# Side-chain edits in a minibinder for an acyl carrier protein

How can a binder cover a hydrophobic patch that lies among charged side chains? This site on the acyl carrier protein from Micromonospora poses that problem: a helix and nearby loop present leucines and valines alongside several acids and an arginine.

Target sequence: MGGTDLRSRIAELVSEATAGEVAAADVLAGGSMVALGVDSLGLLRLVDALELEYGVEVELAGAGRPLDTLDDLVELVSAAGQAATGSGGDGRAVS

Starting binder: SLRELRELARLARKLLRYVRRAGREGTGTPALIQLFIGMANDIVRETRRVIRAMKDAGLMSRAAYRAVRRARRYLRRVNRAIRRLQ

Predicted complex (target, then binder):
């Protein structure tokens, strides 16, 4: 998944986590998700969606990776994807 | 809707997992604890809103009451686990 595709998909997930109350276009504009109106429940839904779709372990708060902006989320998923791509391109290895 | 109530119960279970993980890993900062509390309160508020809407529409069913009971049970466990972090 390319960088812009990933960014757009995560923005959609943010919007879906808020039941559409926060528009994906507003998320793509790059502001703070809290300032855009993502509340605590929306954040929980978002984390659930990210873990389901990308298999990431999301830290809700941590020293190195706050979840405040779309860029923060993209970095989180990109880092996990890099760890996985050592074998992820094939997908056929069952052993 | 019943789907919404089931989702809220599932989210309450997911929140419990996060709180317990923070306890096991010793990562429960004051900011994270406040976030967990906010999440729990929001689930309660949203569950109450959905219940009211369904009652007004005449749509509360036995399955809906079960989903509400499940959500509340998980939330009780969440609150206890949060206290252990504090």
């Amino acid at each position: 998944m390319g960088g812009t595709d990933l960014r757009s998909r995560i923005a959609e997930l943010v919007s879906e986590a808020t039941a559409g109350e926060v528009a994906a276009a507003d998320v793509l504009a790059g502001g703070s998700m809290v300032a855009l109106g993502v509340d605590s429940l929306g954040l929980l839904r978002l984390v659930d969606a990210l873990e389901l779709e990308y298999g990431v372990e999301v830290e809700l708060a941590g020293a190195g990776r706050p979840l405040d902006t779309l860029d923060d989320l993209v970095e989180l998923v990109s880092a996990a994807g890099q760890a996985a791509t050592g074998s992820g391109g094939d997908g056929r290895a069952v052993s | 809707s019943l789907r919404e109530l089931r989702e809220l119960a599932r989210l309450a279970r997911k929140l419990l997992r996060y709180v317990r993980r923070a306890g096991r890993e010793g990562t429960g900062t004051p900011a994270l604890i406040q976030l967990f509390i906010g999440m729990a309160n929001d689930i309660v508020r949203e569950t109450r809103r959905v219940i009211r809407a369904m009652k007004d529409a005449g749509l509360m069913s036995r399955a809906a009451y079960r989903a509400v009971r499940r959500a509340r049970r998980y939330l009780r466990r969440v609150n206890r686990a949060i206290r252990r972090l504090q």

All structures and binding effects here are computed estimates, untested by experiment. Each step compares one edit with the reference, the best design so far. Target residues are labeled as such; all others belong to the binder.

## 1. R10S

Is R10S predicted to help or hurt? It hurts. On helix 1, R10 forms a salt bridge with target D48, whereas the short, neutral serine makes no lasting contact. The lost charge pair probably explains the cost, and R10 stays.

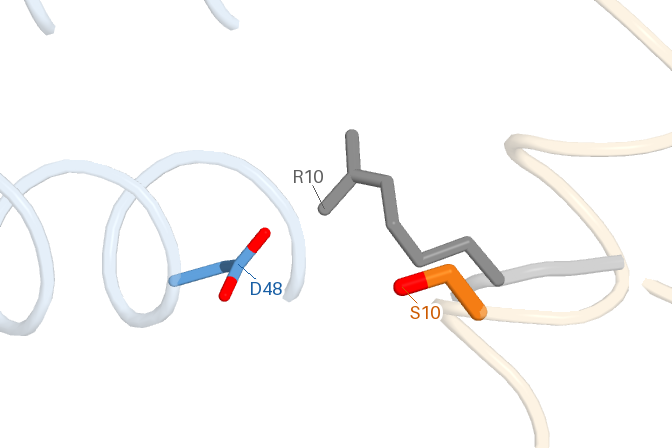
R10S beside target D48, with the old side chain gray, the new one orange and target residues blue. Here and below, any dashes link polar atoms that lie close in one sampled model; only those that persist from model to model count as bonds in the text.

## 2. E7Y

With E7Y, is modeled binding tightened or loosened? Seemingly neither. On helix 1, a salt bridge to target R45 gives way to tyrosine packing against that arginine. R21 gains packing and a salt bridge with target E59, while L11 loses contact with target R45. These changes may cancel, and the reference stands.

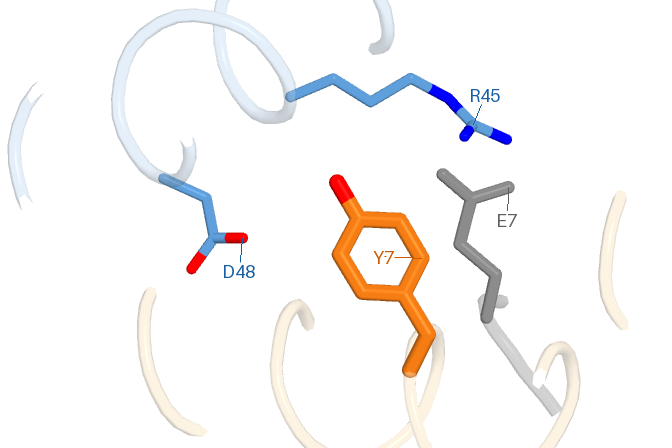
E7Y with target R45 and D48.

## 3. R77Q

Is predicted binding preserved, improved or reduced following R77Q? Preserved. Neither side chain at this helix 3 position steadily touches the target, which likely explains the indifference. The edit is not kept.

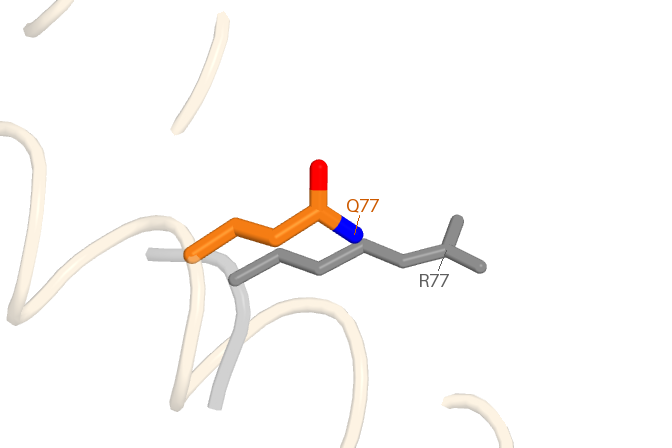
R77Q, with no target residue near enough to draw.

## 4. D42Y

Does D42Y help or hurt in the model? It hurts. On helix 2, D42 rests against target L41 and hydrogen-bonds to the backbone of target S40 and L41, but lies near the like charge of target D39. Tyrosine touches target L41 and D39, hydrogen-bonding to the latter, but forfeits the backbone bonds. Its ring may be too bulky here, and D42 remains.

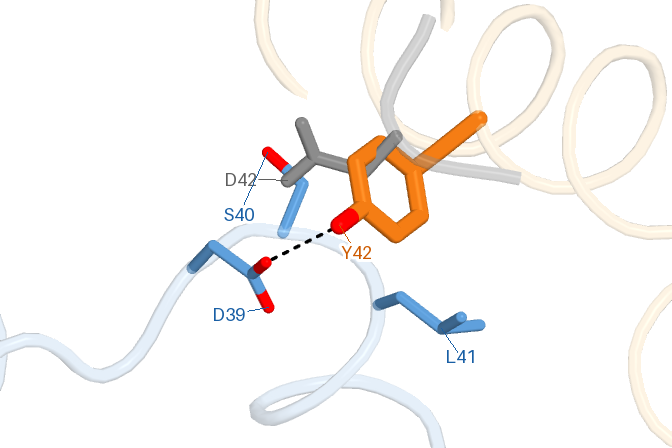
D42Y with target D39, S40 and L41.

## 5. Y18F

With Y18F, is computed binding tightened or loosened? Tightened, by the look of it. This helix 1 ring loses its hydrogen bond to target E51 but still nestles against target L44, V47 and L60. R21 also gains contact with target E59, and I43 with target L44. Partly burying a hydroxyl may cost more than its hydrogen bond repays. Y18F enters the reference.

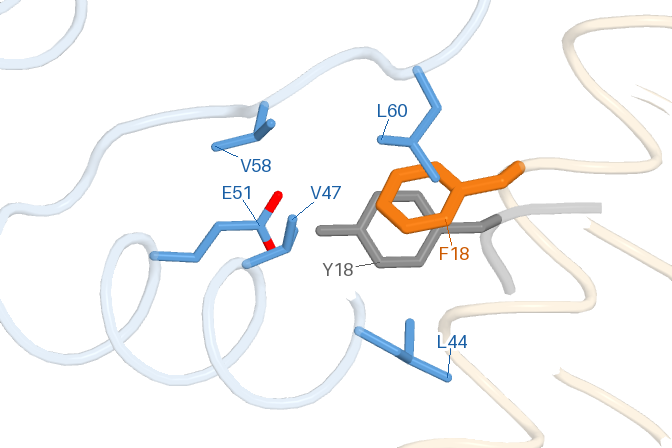
Y18F among target L44, V47, E51 and L60.

## 6. L11P

Following L11P, is predicted binding preserved, improved or reduced? Reduced. L11 lies against target L44, R45 and D48; proline touches target L41 and L44. Although L15 now reaches target L44, E7 loses its salt bridge and D42 its hydrogen bond to target L41. Proline is shorter and lacks a backbone NH, so it probably covers less surface and strains helix 1. L11 stays.

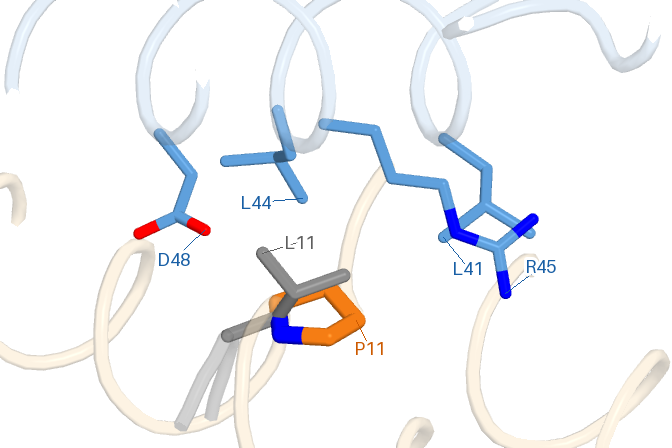
L11P with target L41, L44, R45 and D48.

## 7. E7V

Is E7V expected to help or hurt? It helps. In this reference, E7 pairs with target R45 but also sits near the negative target D48. Valine gives up both interactions and only grazes the arginine. Relief of repulsion may contribute, though neutral tyrosine brings no gain in step 2, so size or context may matter too. E7V joins Y18F.

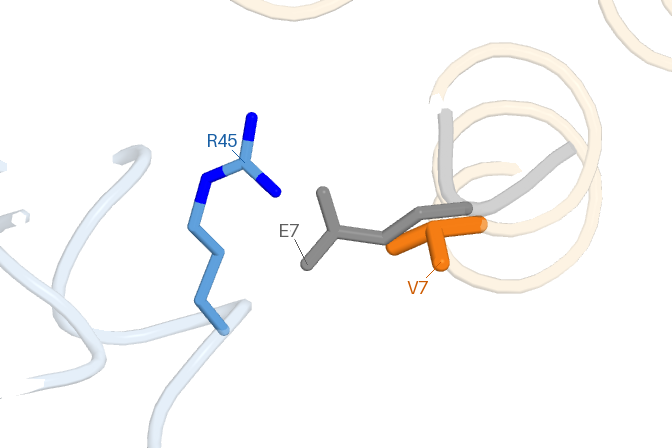
E7V beside target R45.

## 8. F18Y

Does F18Y tighten or loosen modeled binding? It appears to loosen it greatly. Tyrosine hydrogen-bonds to target E51 and the backbone of target V58, but leaves target L44. R17 loses its own bond to that backbone, and E46 its salt bridge with target R45. Together with step 5, this suggests that nonpolar packing is worth more here than hydrogen bonding. F18 is retained.

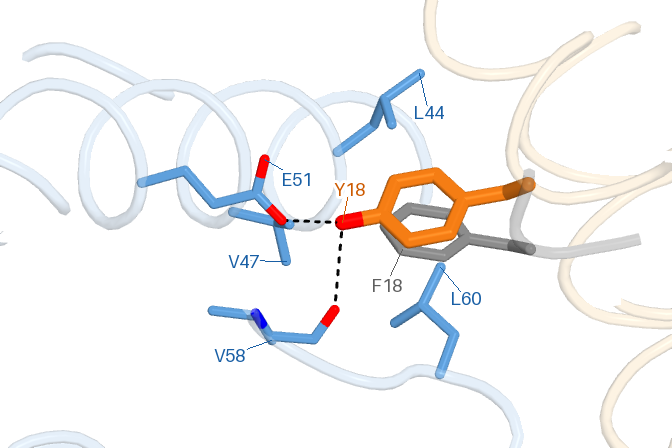
F18Y among target L44, V47, E51, V58 and L60.

## 9. D42P

Is computed binding preserved, improved or reduced following D42P? Preserved. Proline still touches target L41, shedding both the hydrogen bond to its backbone and the charge near target D39. K14 gains packing with target L44 and E51, while I43 leaves target L44 and E46 loses its salt bridge. Gains and losses plausibly balance, and the reference is unchanged.

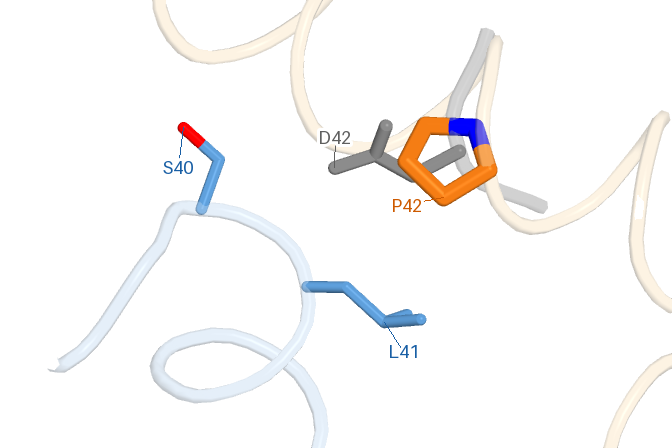
D42P with target S40 and L41.

## 10. D42G

Does D42G help or hurt predicted binding? It helps. Glycine merely brushes target L41, without the backbone hydrogen bond, and M39 loses contact with target L60. The likely benefit is removing the charge near target D39 without introducing tyrosine's bulk or proline's backbone constraint. D42G is carried forward.

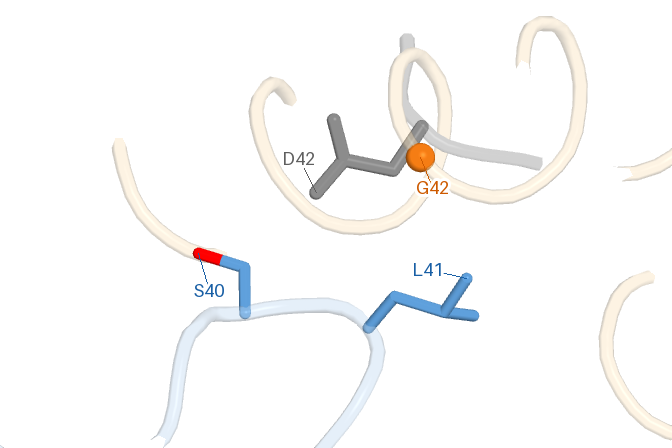
D42G with target S40 and L41.

## 11. L11A

With L11A, is modeled binding tightened or loosened? Loosened sharply, it seems. Leucine spans target L44, R45 and D48, but alanine reaches only the first, and a new contact between L8 and target L41 does not compensate. Since alanine suits helices, lost packing is the likelier cause than a disturbed backbone. L11 stays.

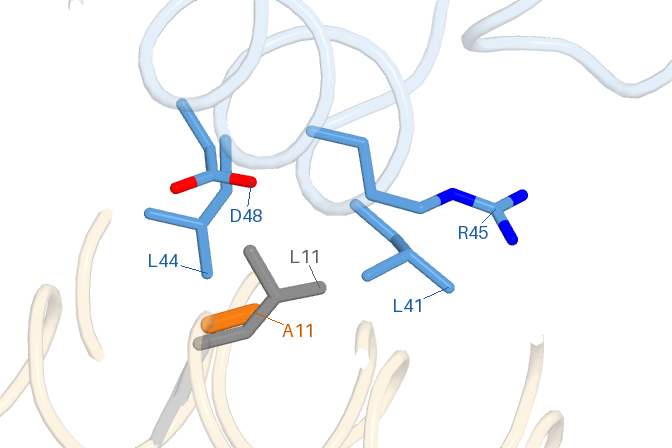
L11A with target L41, L44, R45 and D48.

## 12. R21Y

Does R21Y preserve, improve or reduce predicted binding? It preserves it. On helix 1, salt bridges to target E57 and E59 are exchanged for ring contacts with target E59 and A61. The target's loop seems to accept either chemistry, and the reference keeps R21.

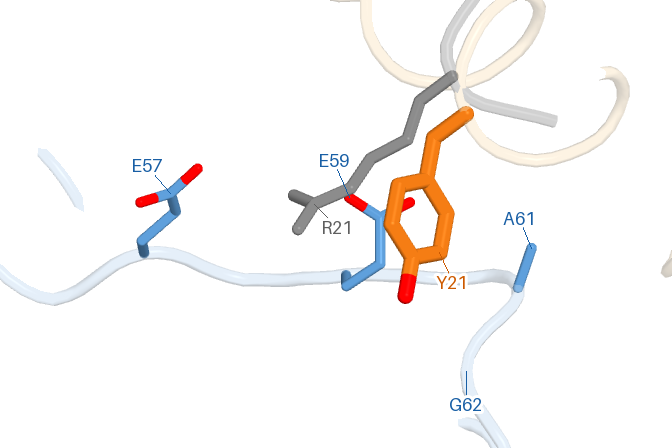
R21Y with target E57, E59, A61 and G62.

## 13. L8M

Does L8M help or hurt in the model? Neither. Leucine and methionine both just skim target R45 from helix 1, so this position seems peripheral. M39 regains contact with target L60 without evident benefit, and the edit is set aside.

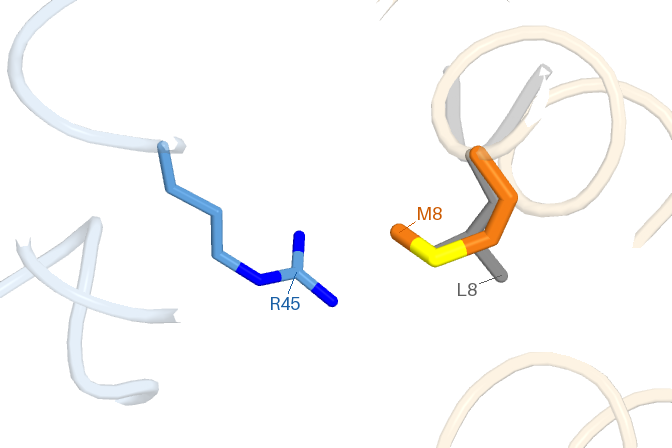
L8M beside target R45.

## 14. M39L

With M39L, is computed binding tightened or loosened? Loosened, apparently. From helix 2, methionine lies across target S40, L43 and L44; leucine misses target L43. L35 also parts from target S40 and L43, and L32 from target L60, although R10 adds packing with target D48. Branched leucine may fit less well than the longer, flexible methionine, unsettling its neighbors. M39 remains.

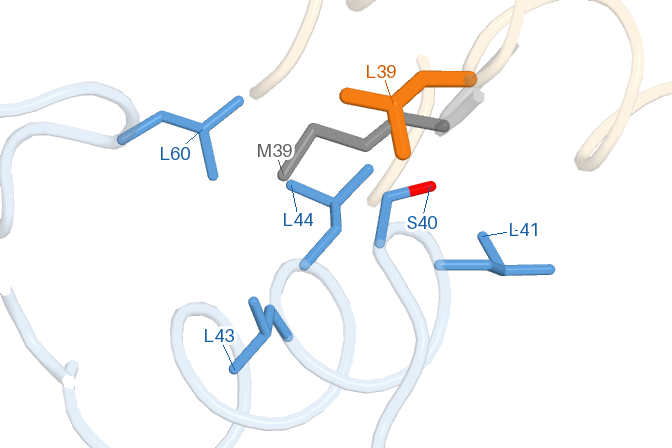
M39L with target S40, L43, L44 and L60.

## 15. R21E

Is predicted binding preserved, improved or reduced following R21E? Preserved. Both salt bridges from R21 disappear, and glutamate faces the like charge of target E57. However, R17 now pairs with that acid and M39 reaches target L60, which may compensate. The reference stands.

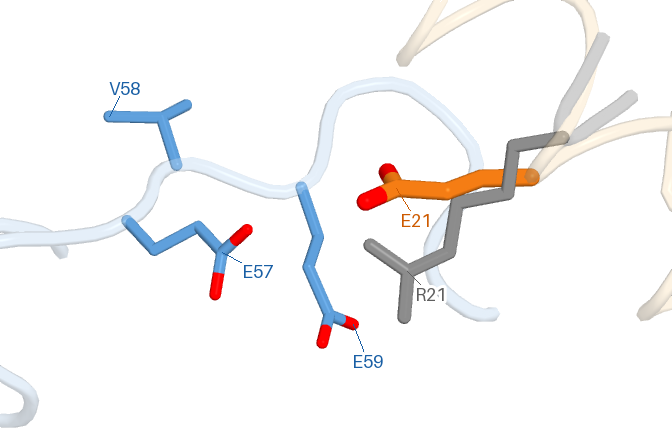
R21E with target E57, V58 and E59.

## 16. R10M

Is R10M predicted to help or hurt? It hurts. Methionine touches target D48 but cannot form arginine's salt bridge, and R17 loses its pairing with target E51. With both short serine and long methionine falling behind, positive charge seems to be what matters. R10 is kept.

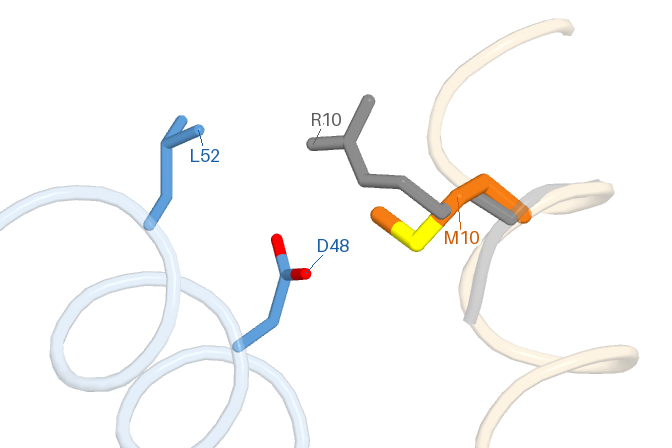
R10M with target D48 and L52.

## What this target wants from a binder

The best design in the series carries E7V, Y18F and D42G, and is predicted to bind far better than the start, with a confidently modeled interface.

Final binder: SLRELRVLARLARKLLRFVRRAGREGTGTPALIQLFIGMANGIVRETRRVIRAMKDAGLMSRAAYRAVRRARRYLRRVNRAIRRLQ

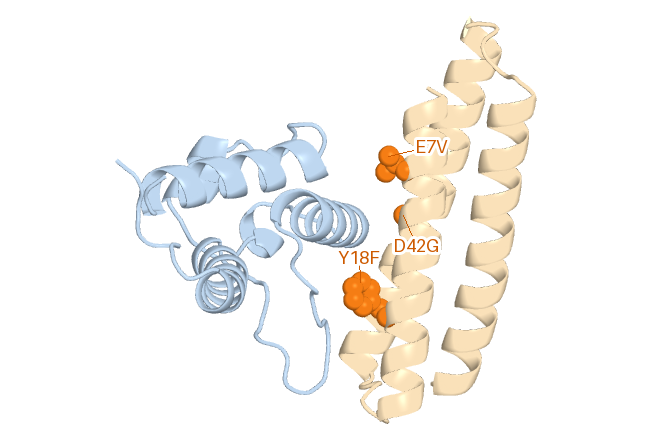
The final complex, with the target pale blue, the binder pale orange and side chains that differ from the start as orange spheres.

The predictions favor a closely fitted nonpolar center: leucine at binder position 11 across target L44, R45 and D48, phenylalanine at 18 against target L44, V47 and L60, and methionine at 39 over target S40, L43 and L44. L32, L35 and I43 extend this surface, though no edit tests them.

Around that center, they favor a positive side chain at binder position 10, paired with target D48. K14, R17 and E46 supply further, untested salt bridges. Small, uncharged residues do best at positions 7 (valine) and 42 (glycine), near target D48 and D39 respectively, while positions 8, 21 and 77 tolerate the substitutions tried.

The models disfavor a neutral residue at binder position 10, alanine or proline at 11, a ring hydroxyl at 18, leucine at 39, tyrosine at 42, and acids at 7 and 42.